The binder covers a surface of helices, strands and connecting loops on its target, a SLAP domain-containing protein from Bacillaceae. Charged, polar and hydrophobic side chains all lie within this patch. The binder itself is a 63-residue minibinder with three helices.

Target sequence: MQKLAFESAWDRTLAEKDRHEIERVFSGIHAEGKEGYQAVLLKTAFNHKREFLITVLLNNYSKIPMSLLGKKVVYKEKNRTIGEFESAYTLEIPAETSMPWTFIFPAGSLIDPLDGDSGELIIS

Starting binder sequence: QLSPKELYEEALEWILDDLEFFGEKMGFSMSEAVHSAEYQFPDLSESILDKVIDKVKEIMKRR

Backbone model:
């Protein structure tokens, strides 16, 4: 009984085509039997201040809310850690709920160069 | 410390600069720009952010 939800600022700012893309990705997850949480990569980009932005669909498959506060966030390309930080985000993802979110790596914080588009965001 | 007026003006500029940088072909652009502004300006209140979002939408309608 996984649900798709949107934080209020996201709900106000998503273009219709982008909301559809998130809904499409959500419809393709298979939550039955899964535990813990997962980030499905939607997009990466640099912004005008050279921050590295990673937008994901965050899937909380557990029966308890998931807090992002204090979590370790790691972005990898294959076997290389590209960047990591400790989350100060106060977002709490309800039980059995998926929500889009953007993770921000400050300018100059990447440990290793980006090699391509394929990557994985790991939250622990 | 930025005043409420300064926070409004700074967040508005940040978001508009991001939107111009991303261009029209980037997905999720407004949501990402707003999220980045919240991170850059942690003192930005929800009420001020709502006004900023409304103003951004007004400006983008004209473009």
């Amino acid at each position: 009984m996984q649900k798709l939800a949107f934080e209020s600022a996201w709900d106000r700012t998503l273009a219709e085509k982008d909301r559809h893309e998130i809904e499409r990705v959500f419809s393709g997850i298979h939550a039955e039997g899964k535990e813990g949480y997962q980030a499905v990569l939607l997009k990466t980009a640099f912004n005008h201040k050279r921050e590295f932005l990673i937008t994901v669909l965050l899937n909380n498959y557990s029966k308890i809310p998931m807090s992002l506060l204090g979590k370790k966030v790691v972005y990898k390309e294959k076997n290389r850690t590209i960047g990591e930080f400790e989350s100060a985000y106060t977002l709490e993802i309800p039980a059995e709920t998926s929500m889009p979110w953007t993770f921000i790596f400050p300018a100059g914080s990447l440990i290793d160069p980006l090699d391509g588009d394929s990557g994985e965001l790991i939250i622990s | 410390q930025l005043s409420p007026k300064e926070l409004y003006e700074e967040a508005l500029e940040w978001i508009l600069d991001d939107l111009e940088f991303f261009g029209e072909k980037m997905g999720f652009s407004m949501s990402e720009a707003v999220h980045s502004a919240e991170y850059q300006f942690p003192d930005l209140s929800e009420s001020i952010l709502d006004k900023v979002i409304d103003k951004v939408k007004e400006i983008m309608k004209r473009r």

Every structure and every effect on binding described here comes from calculation, not experiment. Each round makes its changes in the best design so far, called the parent sequence, and is compared with it.

What happens when the starting binder receives D17Q/H35L? Predicted affinity is lower. In helix 2, binder H35 lies against target Y89, W101, T102 and I104 and hydrogen bonds to the backbone of T102. Leucine touches target W10, W101 and T102, but its side chain cannot form that bond. In helix 1, binder Q17 adds a hydrogen bond to target H48. The lost backbone bond is a plausible cause, although this round does not separate the two changes.

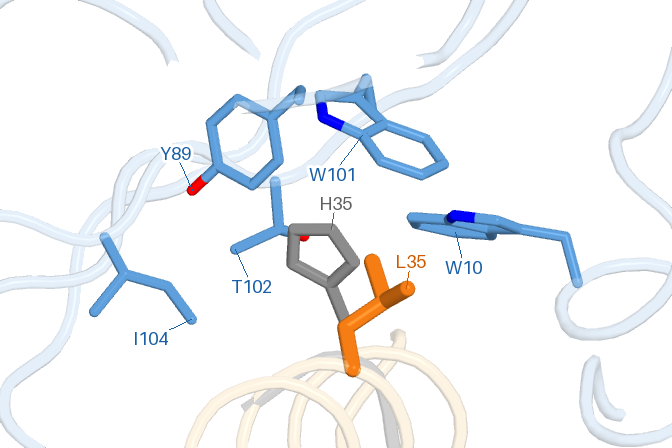
H35L near target W10, Y89, W101, T102 and I104, with the old side chain in gray, the new one in orange and target residues in blue. Each close-up shows one of several predicted models, with close polar atoms joined by dashes; the text counts only contacts that most of the models share.

How does H35N fare on its own? It leaves predicted affinity about the same, and the parent sequence stays. Asparagine gives up contact with target Y89 and I104, but keeps the hydrogen bond to the T102 backbone and adds one to target W10. This suggests that a smaller polar side chain can do the essential job of the histidine.

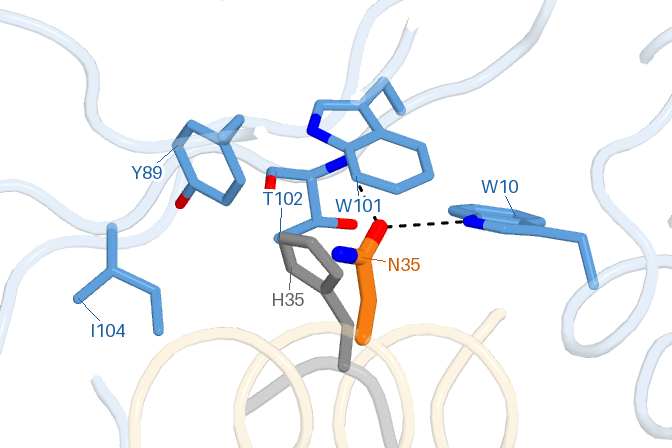
H35N with target W10, Y89, W101, T102 and I104.

What does the calculation make of F21M/D54S? The pair is neither favored nor disfavored. Methionine at binder position 21, in helix 1, rests against target N47 and H48 as phenylalanine does. Serine at position 54, in helix 3, loses the salt bridge to target R12. That bridge appears dispensable, perhaps because binder D50 also pairs with the same arginine.

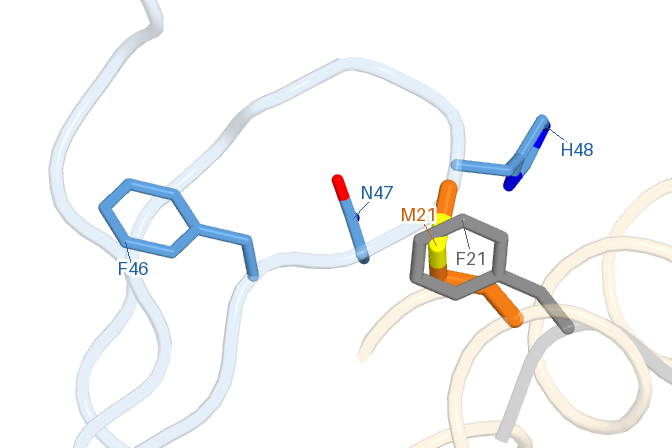
F21M beside target F46, N47 and H48.

What follows from E38R, in helix 2? This change is expected to enhance affinity, and it enters the parent sequence. The original glutamate sits close to target E7, bringing like charges together. Arginine forms a salt bridge with E7 and also lies against target A9. Nearby, binder V34 gains contact with target T13, and binder Y39 with target W101. Turning a repulsion into an attraction is the likeliest explanation.

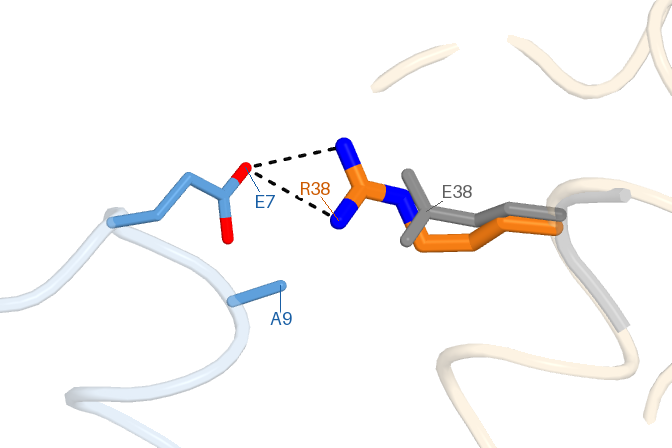
E38R with target E7 and A9.

With R38 in place, how does H35Y compare? It gives a poorer predicted binder. Tyrosine hydrogen bonds to target E7 and W10, but loses the bond to the T102 backbone and the contact with I104. Leucine also lacks that backbone bond, whereas asparagine keeps it, so the particular partner seems to matter more than simply offering a polar group.

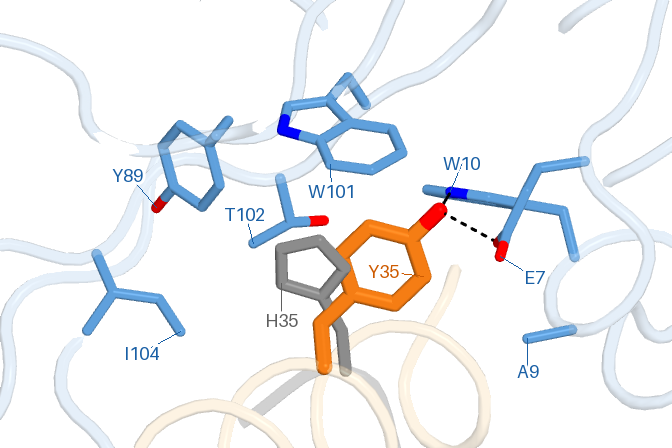
H35Y among target E7, A9, W10, Y89, W101, T102 and I104.

What is the effect of Y39F/L49M? The design is about as likely to bind as the parent sequence, by the model. In helix 2, binder F39 meets target Y89, W101 and I104 just as tyrosine does, which suggests that this largely hydrophobic patch has little need of the hydroxyl. In helix 3, binder L49 only grazes target A9, and methionine makes no lasting contact.

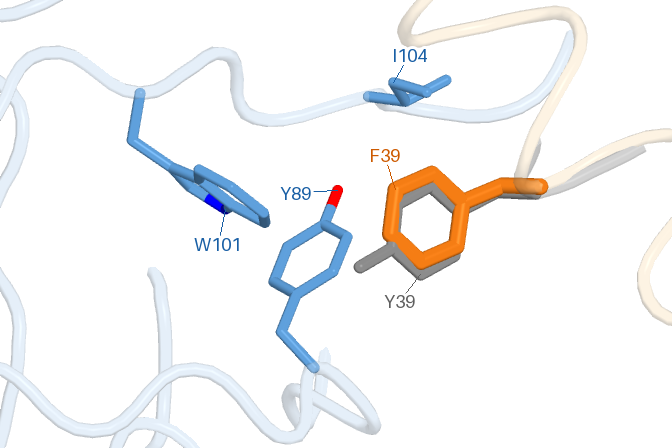
Y39F against target Y89, W101 and I104.

Where does F28Y/H35M leave the design? It is disfavored by the calculation. Binder F28, in the loop after helix 1, nestles among target L14, D18, I22, L42 and K43, and tyrosine keeps all of these except L42. Methionine at position 35 loses the hydrogen bond to the target T102 backbone, while binder Y39 loses target Y89 and W101. The result fits the earlier pattern at position 35, though F28Y may contribute.

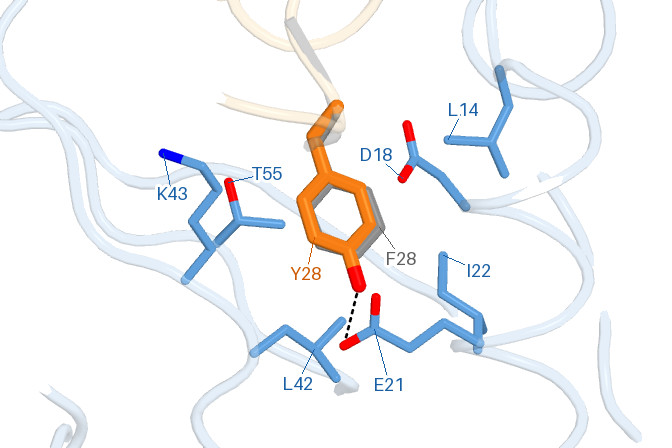
F28Y with target L14, D18, E21, I22, L42, K43 and T55.

How does the model respond to M26V/R38E? Predicted affinity is much lower. Valine in the binder loop still touches target K43, as methionine does. Glutamate at position 38, however, gives up both the salt bridge to target E7 and the contact with A9. Because this undoes a change that is favored on its own, R38E probably accounts for much of the loss, but a cost from valine cannot be excluded.

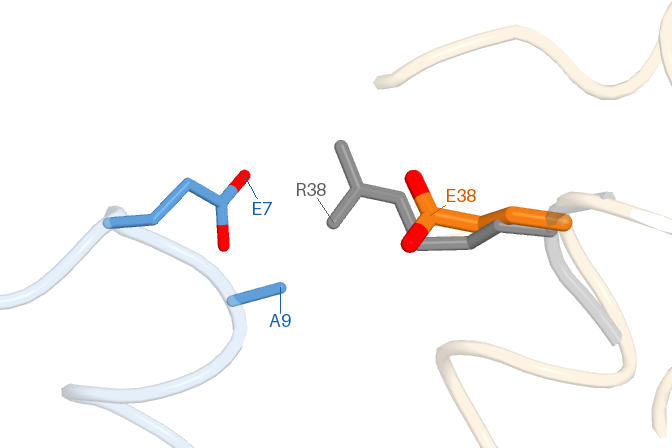
R38E near target E7 and A9.

What comes of D17A/F22Y, both in helix 1? Little difference in affinity is expected. Binder A17 still touches target H48, and binder Y22 still lies against target N47. A few contacts elsewhere disappear, including the hydrogen bond from the binder G27 backbone to target K43. Position 17 apparently needs no charge, and position 22 seems to have room for a hydroxyl.

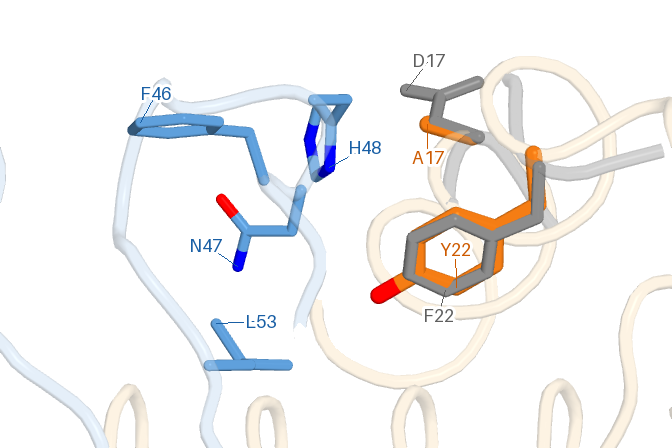
F22Y and D17A with target F46, N47, H48 and L53.

And D18F, also in the binder's first helix? By the model, this design is far less likely to bind. Binder D18 hydrogen bonds to both the backbone and the side chain of target H48. Phenylalanine stays against target N47 and H48 and reaches L53, but can make neither bond. Binder S36 also loses its hydrogen bonds to target N47 and E51. Extra hydrophobic contact seems a poor substitute for this polar network.

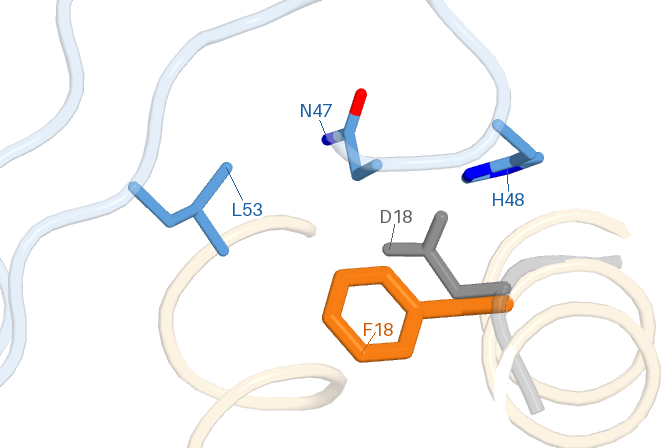
Binder D18F beside target N47, H48 and L53.

How does S29T/I53V compare with the parent sequence? Predicted affinity is essentially unchanged. At the start of helix 2, binder position 29 only brushes the target with either side chain. In helix 3, valine keeps the contact that isoleucine makes with target T13. Other contacts shift, including loss of the hydrogen bond from binder S31 to T13, with no clear net effect.

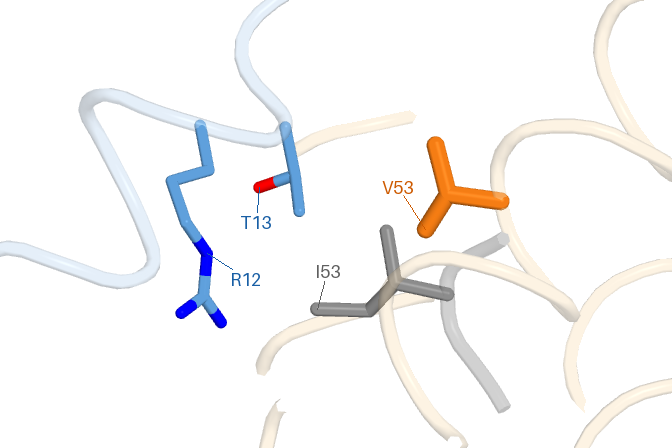
I53V near target R12 and T13.

What does F21M/V34K do? It is strongly disfavored by the calculation. The model cannot place this binder on the target with confidence, so there are no new contacts to interpret. In the parent sequence, V34 of helix 2 rests against target T13. Since F21M is tolerated alongside D54S, suspicion falls on putting a long, charged lysine in place of this small hydrophobic residue, although V34K is not tested alone.

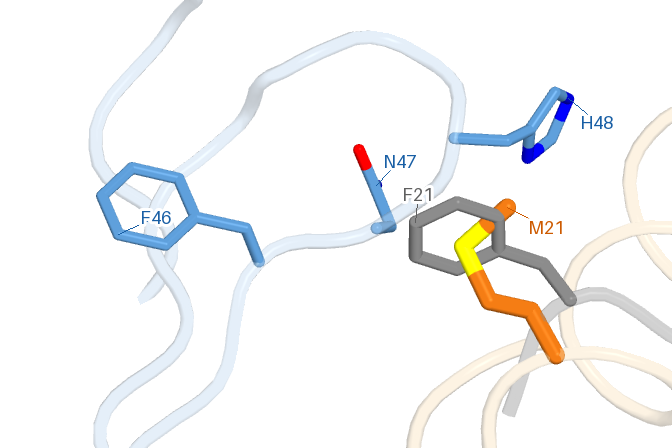
F21M with target F46, N47 and H48.

What is the result of W14Q/F22W? The pair is expected to reduce affinity. In helix 1, binder W14 covers target H48, K49 and E51, whereas glutamine makes only glancing contact with H48 and K49. Tryptophan at position 22 adds a hydrogen bond to the target F46 backbone and reaches L53, yet binder D18 loses its close packing against target N47 and H48. Either removing the large ring at 14 or adding one at 22 could be responsible.

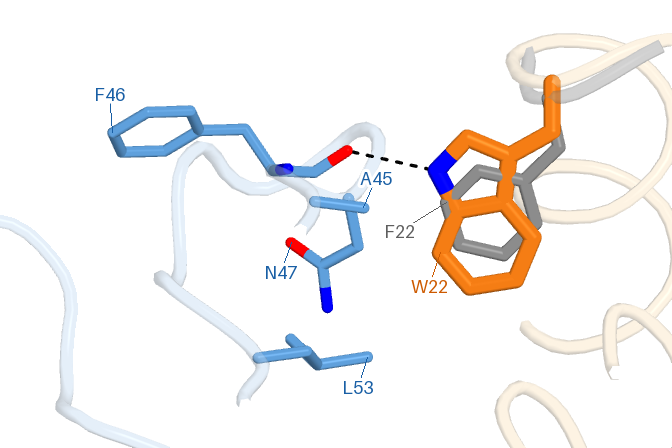
F22W among target A45, F46, N47 and L53.

How does the binder fare with D18P/I53V? It becomes a much poorer predicted binder. Proline touches target H48 without hydrogen bonding to it, and binder S36 again loses its bonds to target N47 and E51. Proline may also distort helix 1. Binder V53 keeps its contact with target T13 and is tolerated in an earlier round, so the evidence points to position 18, as it does with D18F.

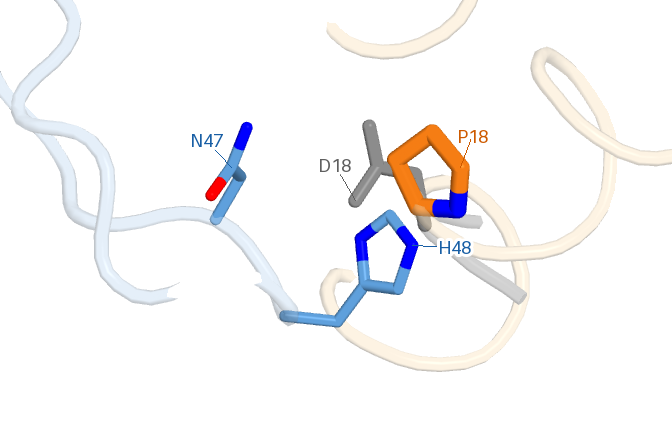
Binder D18P beside target N47 and H48.

What happens with G27P/E32M? Predicted affinity is higher, and both changes join R38 in the parent sequence. In helix 2, binder E32 forms a salt bridge with target K43 and a hydrogen bond with T55. Methionine trades these for packing against target L53 and T55. In the loop, proline loses glycine's backbone hydrogen bond to K43 and scarcely meets the target. Methionine may avoid the cost of stripping water from a charge, and proline may stiffen the loop, but neither change can be credited separately.

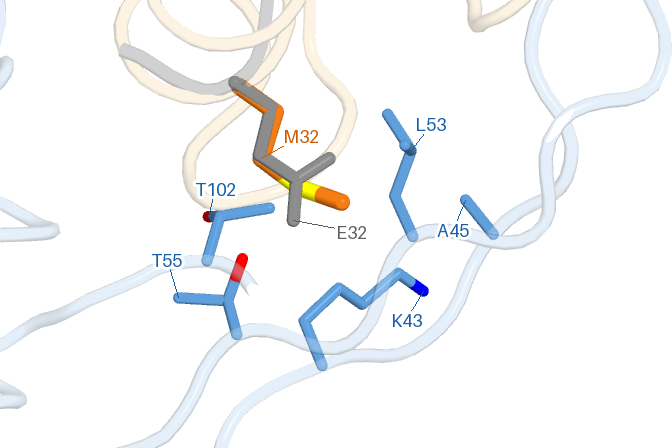
E32M with target K43, A45, L53, T55 and T102.

On this parent sequence, what does Y39H/E46K bring? The calculation has no clear preference. Histidine at binder position 39 keeps contact with target I104 but loses Y89 and W101. Position 46, in helix 3, has no stable target contact with either charge. The contacts do not explain why the lost aromatic packing costs so little.

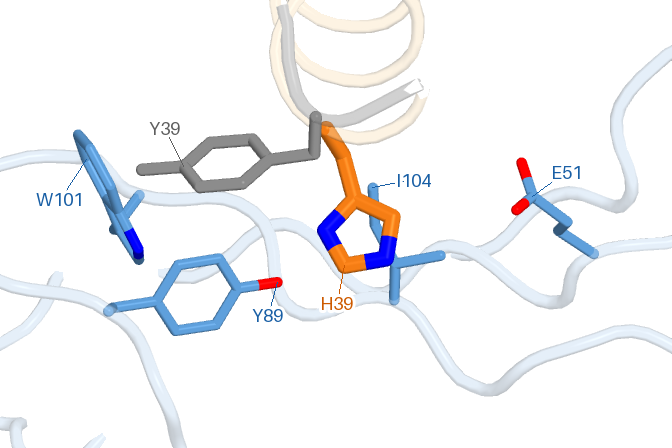
Y39H near target E51, Y89, W101 and I104.

How does F22D/M30N turn out? The design is less likely to bind, by the model. Binder F22 lies against target A45 and N47, and aspartate keeps neither contact. In helix 2, binder M30 rests on target T13, which asparagine only skims. The hydrogen bonds from binder S31 to T13 and from binder S36 to target N47 also disappear. Both changes replace hydrophobic packing with a short polar side chain, so either could explain the decline.

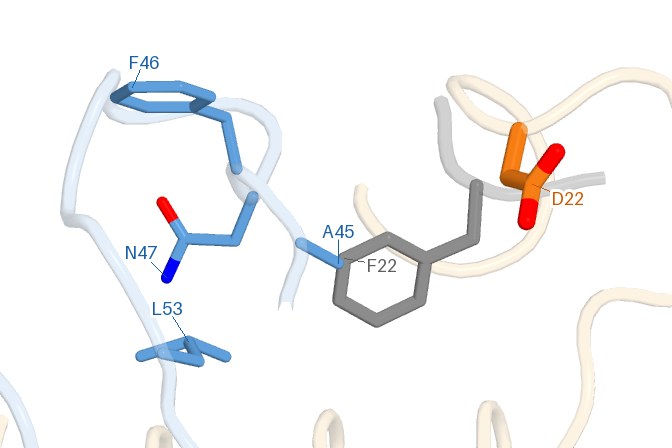
F22D with target A45, F46, N47 and L53.

What about F21Y alone? Predicted affinity stays about level. Tyrosine lies against target F46, N47 and H48, as phenylalanine does in the parent sequence. Together with the F21M/D54S round, this suggests that binder position 21 accepts several bulky side chains able to cover that stretch.

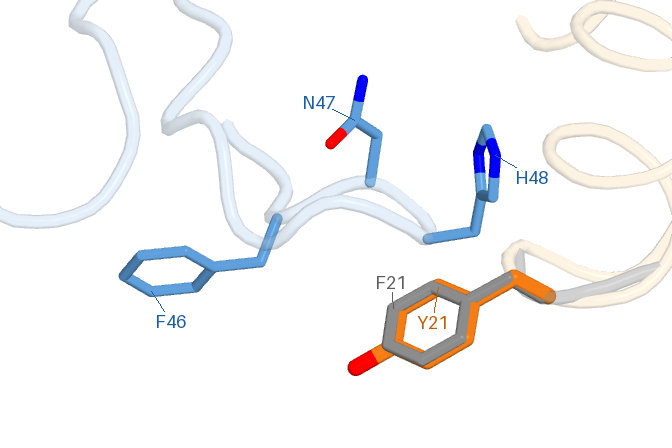
F21Y against target F46, N47 and H48.

What is the effect of M26A in the binder loop? It gives a comparable predicted binder, so the parent sequence is retained. Methionine touches target K43 and A45, while alanine makes no steady contact. Binder M32 picks up A45 as it loses target T55, which may partly make up for the shorter side chain.

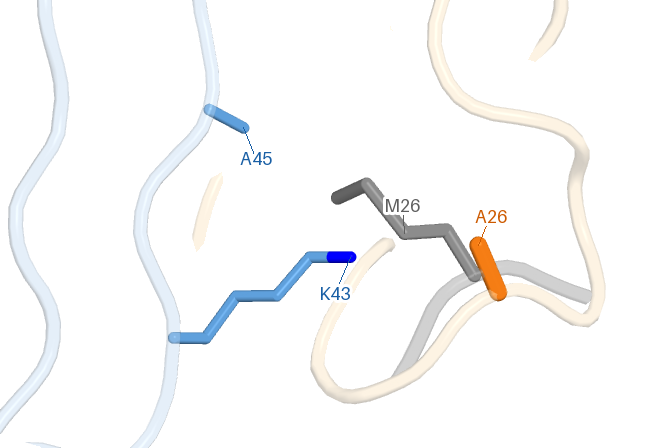
M26A near target K43 and A45.

The best design overall carries G27P/E32M/E38R. Its predicted affinity is much higher than that of the starting binder, and its interface is modelled with confidence.

Final binder sequence: QLSPKELYEEALEWILDDLEFFGEKMPFSMSMAVHSARYQFPDLSESILDKVIDKVKEIMKRR

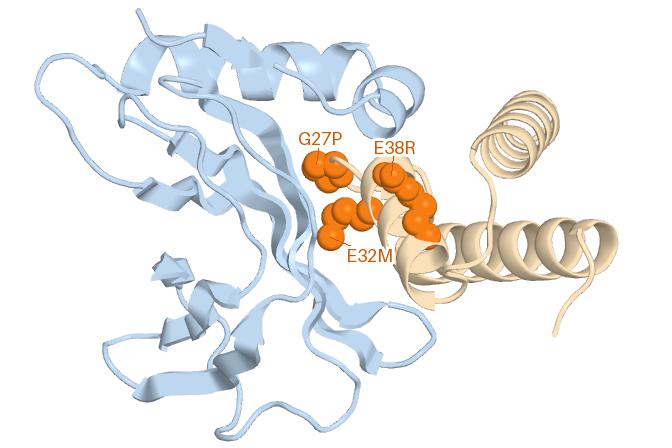
The final complex, with the target in pale blue, the binder in pale orange and the side chains changed by G27P/E32M/E38R as orange spheres.

Against this target, the predictions favor a binder that keeps particular polar interactions. Aspartate at binder position 18 hydrogen bonds to target H48, with binder S36 bonding to the nearby target N47 and E51. Histidine or asparagine at position 35 reaches the target T102 backbone, and arginine at position 38 complements target E7. Methionine at 32, against target L53 and T55, is favored together with proline at 27.

Around these positions, the favored designs keep hydrophobic packing: aromatic rings at binder positions 14, 22 and 28, methionine at 30 and valine at 34, although the evidence for each comes from paired changes. Positions 17, 21, 26, 39, 53 and 54 each accept at least one alternative. The calculations argue against phenylalanine or proline at 18, side chains at 35 that give up the backbone bond, a negative charge at 38 and, less certainly, lysine at 34 or short polar residues at 22 and 30.